Side-chain swaps in a minibinder against a MobA-like NTP transferase domain

An arginine on a target helix marks this site, its charge set beside a largely nonpolar surface. The target is a MobA-like NTP transferase domain-containing protein from Sphingomonadaceae, and the binder has 92 residues. All structures are computed, and binding effects are predicted from those modelled interfaces rather than measured.

Target sequence: MSDRLCIAIMAAGMARRFEGPKLDVEFSSKRLGRHAVDAALEFDTRNLVIVVGDACPKFAKEAEAEGIAKLLGNPEARLGLSGSIAVAMRHAVEINCEKLLLMLGDMPFVTSATLRLLADAATVGCPSAAKYPDGKAGIPVCLTVDQFAEMLPLLQGDRGVGSYLSARAQCLRVDVPVHELNDIDTRMDLAASKVTPSFRSEQSGTVQHGKIRS

Starting binder: QIPEVVVKNKKLFKQIKKLKPKEDDEGMKIKLLEEEDDKLIVEVKIPKLGIYQEMKIKYSKLSTPPVSKKQVLNVLYILAVHYYNKQKEEQQ

Folding the sequences together gives this model.
Amino acid sequence: MSDRLCIAIMAAGMARRFEGPKLDVEFSSKRLGRHAVDAALEFDTRNLVIVVGDACPKFAKEAEAEGIAKLLGNPEARLGLSGSIAVAMRHAVEINCEKLLLMLGDMPFVTSATLRLLADAATVGCPSAAKYPDGKAGIPVCLTVDQFAEMLPLLQGDRGVGSYLSARAQCLRVDVPVHELNDIDTRMDLAASKVTPSFRSEQSGTVQHGKIRS
Amino acid sequence: QIPEVVVKNKKLFKQIKKLKPKEDDEGMKIKLLEEEDDKLIVEVKIPKLGIYQEMKIKYSKLSTPPVSKKQVLNVLYILAVHYYNKQKEEQQ
Repeated sequence: MSDRLCIAIMAAGMARRFEGPKLDVEFSSKRLGRHAVDAALEFDTRNLVIVVGDACPKFAKEAEAEGIAKLLGNPEARLGLSGSIAVAMRHAVEINCEKLLLMLGDMPFVTSATLRLLADAATVGCPSAAKYPDGKAGIPVCLTVDQFAEMLPLLQGDRGVGSYLSARAQCLRVDVPVHELNDIDTRMDLAASKVTPSFRSEQSGTVQHGKIRS
Repeated sequence: QIPEVVVKNKKLFKQIKKLKPKEDDEGMKIKLLEEEDDKLIVEVKIPKLGIYQEMKIKYSKLSTPPVSKKQVLNVLYILAVHYYNKQKEEQQ
């Protein structure tokens, strides 16, 4: 493979309070998780993977059916993110990639330009990662294979990539537009609050209010 | 000829040292060929990939966090595949 970069979209997160998989909720005219796929399309899609858990989101099945991504299963996804990262790392070495770029499916604003910048900046001994407003590094992050065996044992339960990156002496923190680092959670639904006023699930019965509760 | 790998995790090194010959869920087989205080020679077979790889694992004092058995197996898988591919490329 002449393009030795693997891009892995983490999509094995547990279901939350959303109806169905969070990553399948419509956001800006397509499924939330599809935005990360689209940002990765300028890269060799033979090396694009989506890591899924017990419940496979529809956006992931659609990308696979279109032939633009491969699905990797993590049957132990409920035990934390580290297992999903291990699945991605094992695949990257199987296909003989030199670099692994980790993305989250719930960060729809990350651009192809940012991914290219991170991929180009990563070197042996020095991962590249997005610089967050607090100065700390985080996903999206690009790792070279020499860092897989170092990082993976340090990911325990809920300890994430940020903890690993903060502990390193060498990590290139890449300046990216801050809005690209926003993830989507229930706060965007709350920001659109006029669509949730005592709504149906707590309505009551409201039609019941009309009467009765009958 | 055997690639030399430095593990930076003391607990990872100790757990590799304690492994018994066995097969994980994916058919990877691990055998400890040599054992010294500060280095090991480990044999890894991954039949689904057609891989046989020996590695000389050396200890580093850099880290002591706990390591699950699953992560030990993942690390050995990753290292074996990586060094197998690297050696194959160097022979071309």

The binder lays its second helix across target R90 and its neighbors, while the preceding loop follows target P153 to Q156. Swaps always refer to the binder. Each mutant is compared with the parent, the best design so far, and its swaps are carried forward only where stated.

Mutant 1 combines Q71K, Y77D, I78T and E89D. Q71 touches target L152, Y77 meets R90 and E94, I78 lies against M89, R90, V93 and F148, and E89 bonds to R4 and N96. With these swaps in place, predicted binding is far weaker, and no reliable pose emerges. Stripping nonpolar bulk from the helix face is a plausible cause.

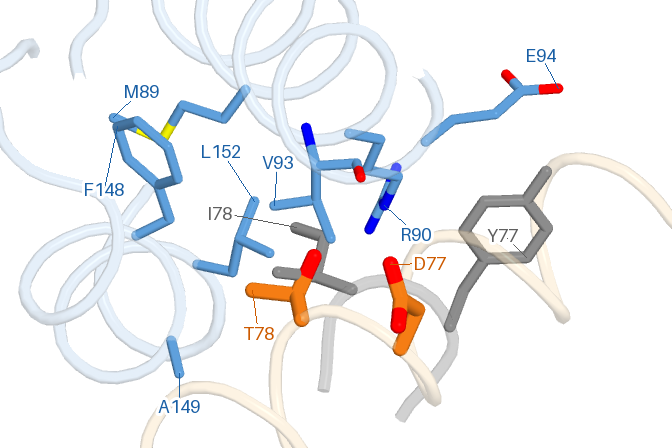
I78T and Y77D near target M89, R90, V93, E94 and F148, with old side chains gray, new ones orange and target residues blue. Only one of the repeated predictions is pictured each time, with dashes for its possible hydrogen bonds; the discussion ignores those that don't recur across predictions.

Mutant 2 carries L32I, K61A, V72Q and N74D. Only N74 has steady contacts, touching target A86 and hydrogen bonding to R90. This variant is predicted to bind better and becomes the parent. D74 forms a salt bridge with target R90 and touches L152. Charge pairing is the likeliest explanation, although the swap is not tested alone.

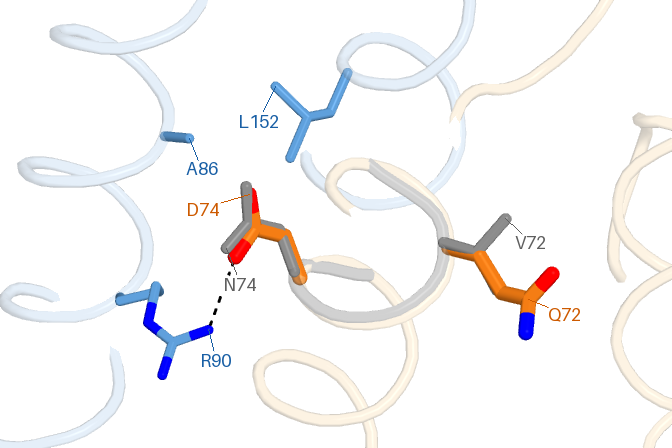
N74D and V72Q with target A86, R90 and L152.

Mutant 3 introduces E26Q, V75A, Y77H and L79I. E26 pairs with target R90, V75 rests on A149 and P153, Y77 meets R90 and E94, and L79 touches A149. The set seems unfavorable to computed binding. H77 keeps the hydrogen bond to target E94 and I79 still touches A149, but Q26 gives up the salt bridge and A75 only grazes L152. Lost charge pairing and thinner packing may both contribute.

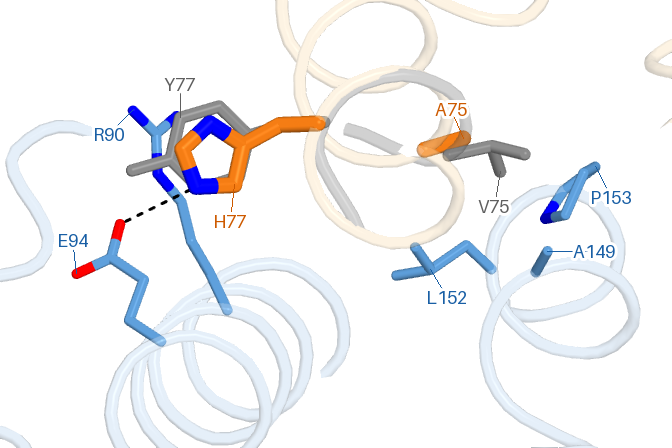
Y77H and V75A with target R90, E94, A149, L152 and P153.

Mutant 4 has K11N, E26L, V67P and V75L. K11 makes no steady contact, E26 pairs with target R90, V67 touches P153, and V75 covers A149 and P153. In the models, the combination appears neutral. L75 keeps both partners, L26 leans on target R90, and P67 only brushes P153. The salt bridge from E26 therefore looks dispensable.

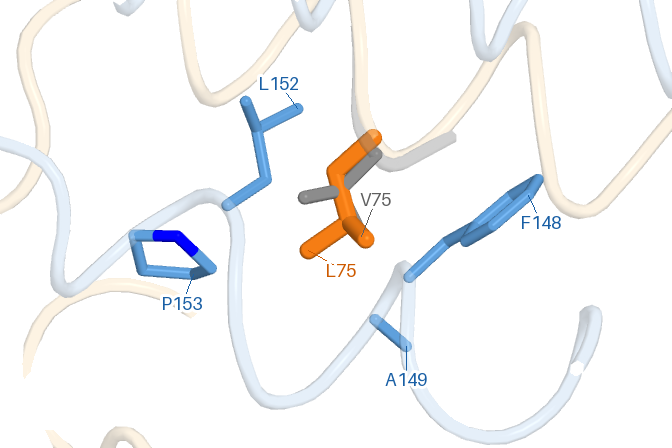
V75L with target F148, A149, L152 and P153.

Mutant 5 brings together L49H, Y77W, L79M and N85I. L49 touches target E94, Y77 hydrogen bonds to it, L79 touches A149, and N85 bonds to the V93 backbone. With these swaps, expected binding is weaker. H49 gains a hydrogen bond to target E94, but W77 and I85 keep only their packing. Their lost hydrogen bonds may outweigh that gain.

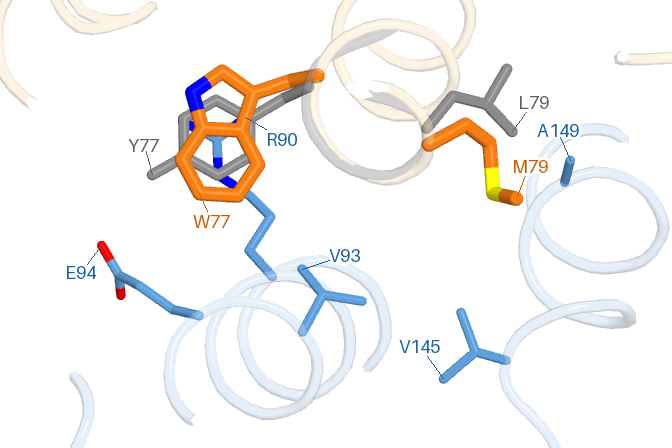
Y77W and L79M with target R90, V93, E94, V145 and A149.

Mutant 6 makes the swaps K8H, P65I, Q71F and L73Y. K8 pairs with target E150, P65 touches L154, Q71 bonds to the backbone of L152 and L155, and L73 has no steady partner. The variant is predicted to bind far better and becomes the parent. F71 lies across target S82, G83, A86 and L152, where small residues plausibly leave room for a flat ring. H8 forms a backbone hydrogen bond with target E150, I65 keeps L154, and Y73 makes no steady contact. Binder L12 now reaches target E150, and S68 bonds backbone to backbone with P153. The gain may be shared among the swaps.

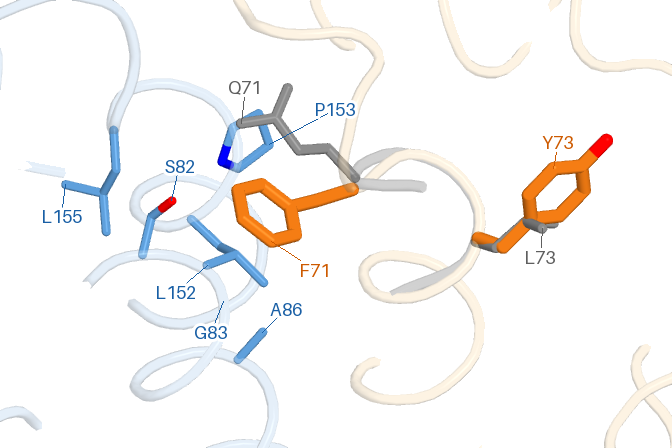
Q71F and L73Y with target S82, G83, A86, L152, P153 and L155.

Mutant 7 combines V7L, N9Y, I65Q and E89K. V7 grazes target E150, N9 forms a backbone hydrogen bond with it, I65 touches L154, and E89 bonds to R4 and N96. The set seems strongly unfavorable to modelled binding. The pose shifts, with Y9 and Q65 reaching target Q156 and K89 losing its partners. The bulky tyrosine and the charge reversal near target R4 are both suspects.

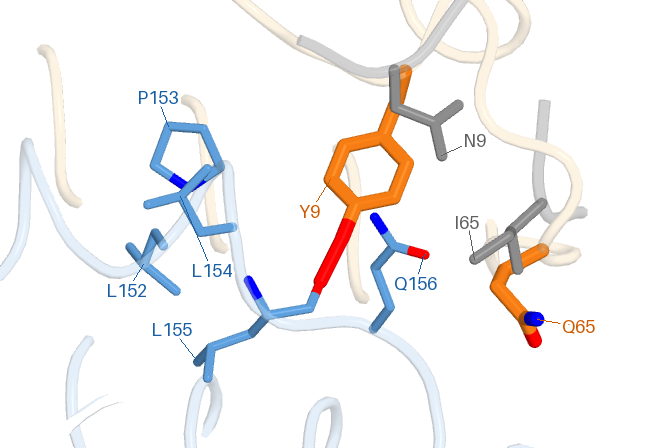
N9Y and I65Q with target P153, L154, L155 and Q156, the old binder overlaid on the new pose.

Mutant 8 carries K48E, L49K, Y77E and V81I. K48 grazes target E94, L49 rests on it, Y77 spans R90 and E94, and V81 touches V93. These swaps appear to compromise predicted binding severely. Yet K49 forms a salt bridge with target E94 and E77 forms one with R90, while I81 retains V93. Exposed charge pairs probably repay little of the packing lost with the tyrosine and leucine.

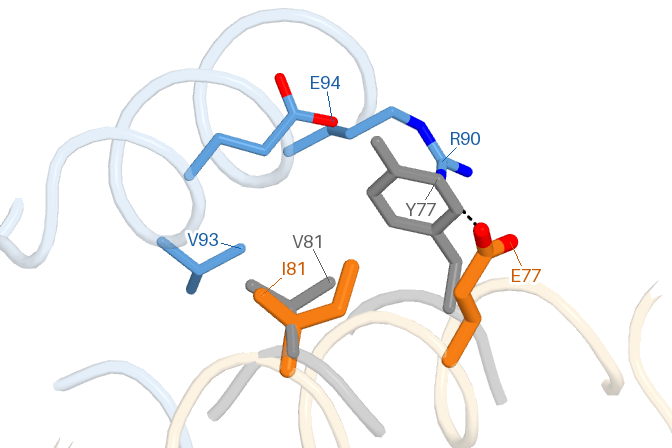
Y77E and V81I with target R90, V93 and E94.

Mutant 9 introduces V6H, L12Y, V75K and V81M. V6 grazes target E150, L12 covers E150 and P153, V75 covers A149 and P153, and V81 touches V93. Computed binding is far weaker than for the parent. The pose moves, Y12 loses contact, and K75 bonds to the backbone of target L152. A charged side chain likely suits the nonpolar spot at binder position 75 poorly.

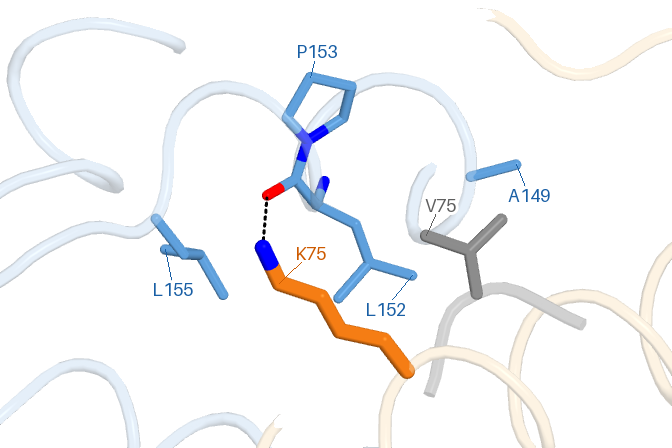
V75K with target A149, L152, P153 and L155.

Mutant 10 has I65V, P66G, V75I and L79Y. I65 touches target L154, P66 forms a backbone hydrogen bond with Q156, and V75 and L79 share A149. This variant is expected to bind far worse. I75 and Y79 keep target A149, but V65 loses contact and G66 only skims Q156. Replacing rigid proline with glycine may loosen the loop.

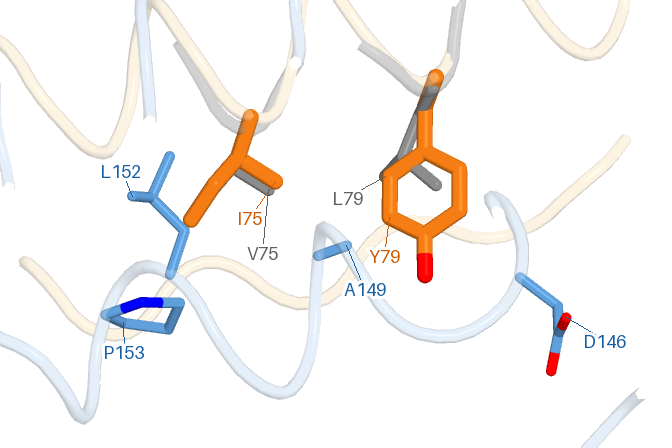
V75I and L79Y with target D146, A149, L152 and P153.

Mutant 11 combines H8K, V67I, F71Q and V75I. H8 holds target E150, V67 touches P153 and L154, F71 covers S82, G83, A86 and L152, and V75 meets A149 and P153. The set seems unfavorable to predicted binding. K8 regains its salt bridge and Q71 its bonds to the target backbone, while I67 and I75 keep P153. This supports a benefit from H8, F71 or both, without separating them.

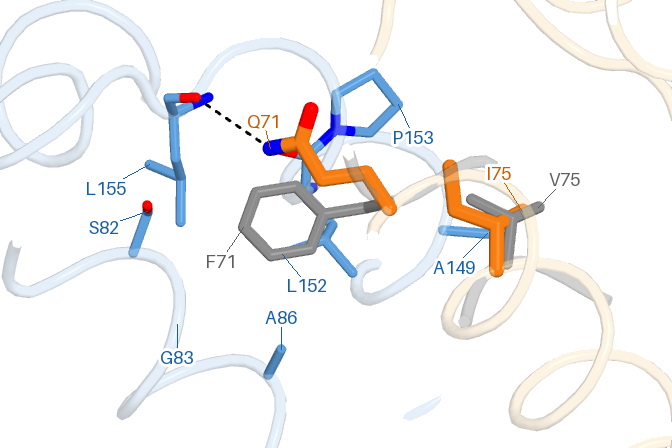
F71Q and V75I with target S82, G83, A86, A149, L152 and P153.

Mutant 12 carries L12V, V67F, Y77F and N85S. L12 and V67 both touch target P153, Y77 hydrogen bonds to E94, and N85 to the V93 backbone. The swaps appear to compromise modelled binding heavily. In a shifted pose, F67 meets target L155 and Q156, V12 and S85 lose contact, and F77 lacks the hydrogen-bonding hydroxyl. Altered bulk around target P153 may unseat the binder.

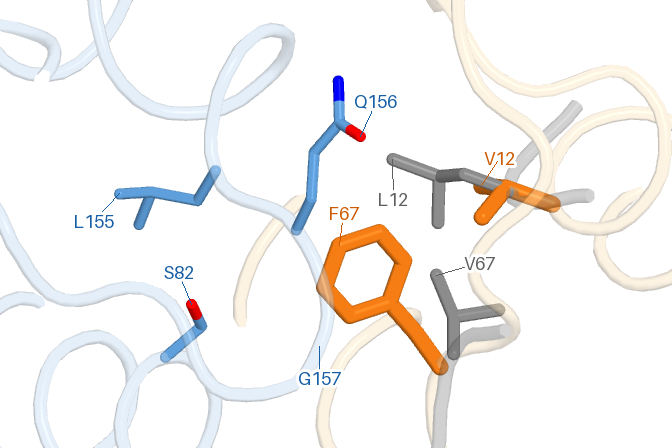
V67F and L12V with target S82, L155, Q156 and G157, the old binder overlaid on the new pose.

Mutant 13 introduces K20G, P21K, I78V and H82R. K20 and P21 lie in a loop without steady contacts, I78 meets target M89, R90 and F148, and H82 touches V145. With these swaps, predicted binding is far weaker. V78 leaves target M89 but reaches V93 and L152, and R82 keeps V145. These contacts do not explain so large a loss.

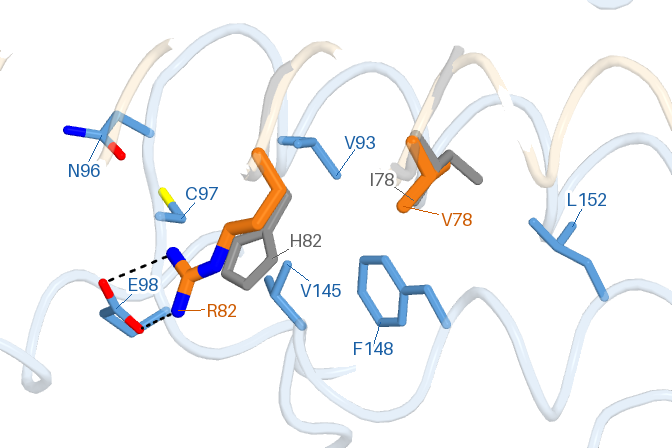
I78V and H82R with target V93, N96, V145, F148 and L152.

Mutant 14 has I65L, V67A, F71W and N85H. I65 and V67 touch target L154, F71 lies over G83 and its neighbors, and N85 bonds to the V93 backbone. The variant is computed to bind far worse. L65 keeps target L154, A67 loses it, and W71 and H85 both bond to the target backbone. W71 leaves target G83, however, and binder H8 and L12 loosen their hold on E150, suggesting a poorer overall fit.

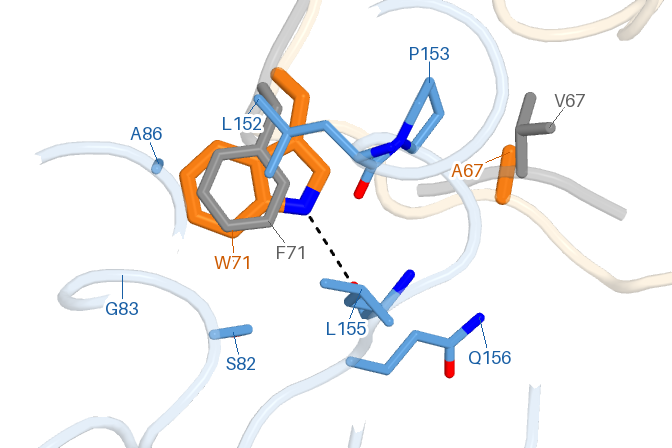
F71W and V67A with target S82, G83, A86, L152 and P153.

Mutant 15 combines L12F, V67M, K70R and L79F. L12 and V67 touch target P153, K70 hydrogen bonds to S82, and L79 touches A149. The set seems very unfavorable to expected binding. The pose shifts, F12 loses contact, and R70 pairs with target E76. M67 and F79 still touch the target, but the larger side chains may displace the binder.

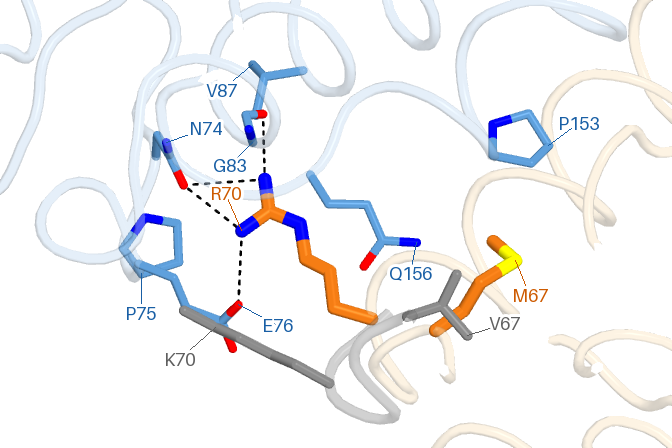
K70R and V67M with target N74, E76, G83 and P153, the old binder overlaid on the new pose.

Mutant 16 carries K70M, F71W, L79K and N85M. K70 bonds to target S82, F71 covers S82, G83, A86 and L152, L79 touches A149, and N85 bonds to the V93 backbone. These swaps appear to reduce predicted binding sharply. M70 and M85 lose those hydrogen bonds, K79 keeps target A149, and W71 retains only L152. Both tryptophan mutants at this position are consistent with an oversized ring, though neither isolates it.

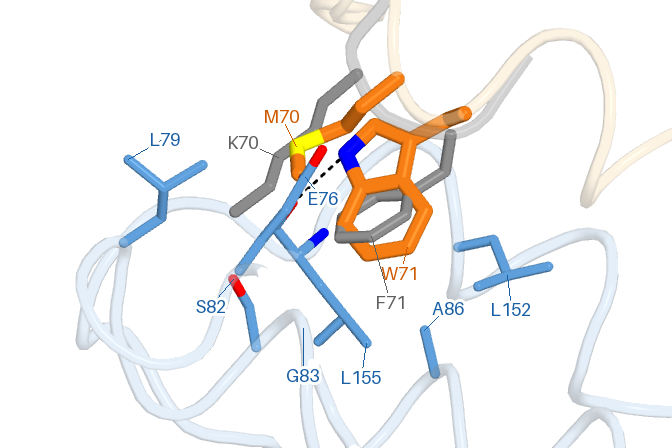
F71W and K70M with target E76, S82, G83, A86 and L152.

Mutant 17 introduces Y52E, I65K, S68T and I78V. Y52 has no steady partner, I65 touches target L154, S68 bonds to the P153 backbone, and I78 meets M89, R90 and F148. Modelled binding is about the same as for the parent. T68 preserves the backbone bond, K65 leaves target L154, and V78 packs against R90, V93, A149 and L152. Valine thus seems tolerable here, which points to the other swaps in mutant 13.

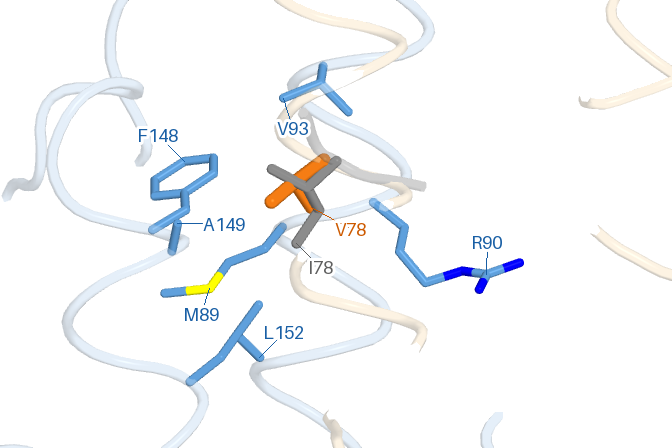
I78V with target M89, R90, V93, F148, A149 and L152.

Mutant 18 has V7S, F71L, D74G and I78T. V7 grazes target E150, F71 covers the patch around G83, D74 pairs with R90, and I78 meets M89, R90 and F148. The variant is predicted to bind far worse and has no dependable pose. Removing the ring and salt bridge while adding a hydroxyl at the nonpolar center probably leaves too little to anchor it.

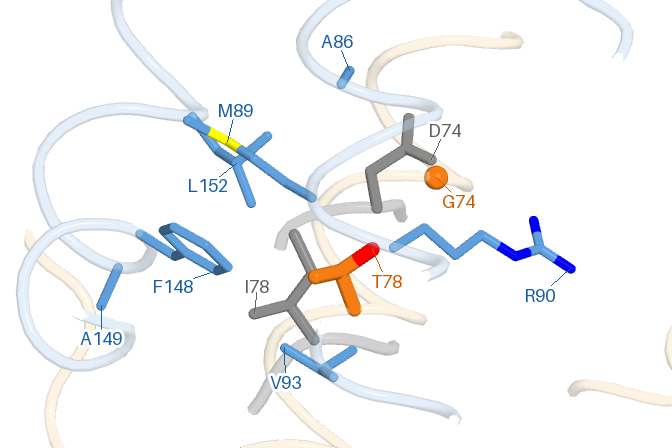
I78T and D74G with target A86, M89, R90, V93 and F148.

The best design overall is mutant 6, which carries K8H, L32I, K61A, P65I, Q71F, V72Q, L73Y and N74D. Its interface is modelled with confidence, and its predicted binding is far better than that of the starting binder.

Final binder: QIPEVVVHNKKLFKQIKKLKPKEDDEGMKIKILEEEDDKLIVEVKIPKLGIYQEMKIKYSALSTIPVSKKFQYDVLYILAVHYYNKQKEEQQ

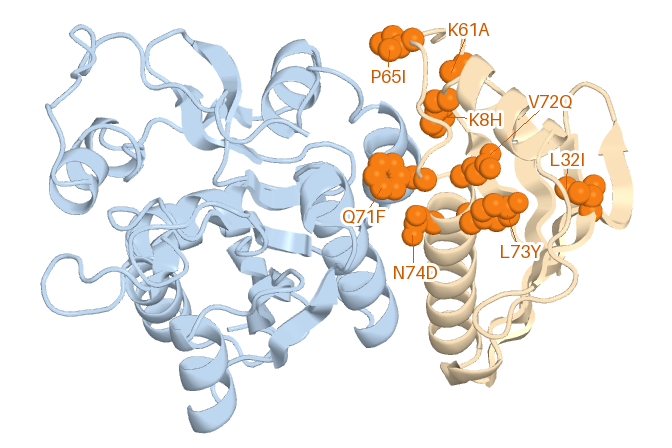
The final complex, with the target pale blue, the binder pale orange and side chains that differ from the start as orange spheres.

The predictions favor a nonpolar center with well-placed polar groups around it, although grouped swaps make each preference an inference. On the binder, they favor phenylalanine at 71 over target G83 and A86, aspartate at 74 against R90, valine or leucine at 75 on A149 and P153, and isoleucine or valine at 78 beside R90. Binder Y77, N85 and E89 supply polar bonds to target E94, the V93 backbone and R4, respectively. Binder H8, N9 and L12 hold target E150, while P66, V67 and S68 follow P153 to Q156. The predictions argue against acids at binder position 77, lysine at 75, threonine at 78, tryptophan at 71 and extra bulk at 12 and 67, and against trading close packing for additional salt bridges.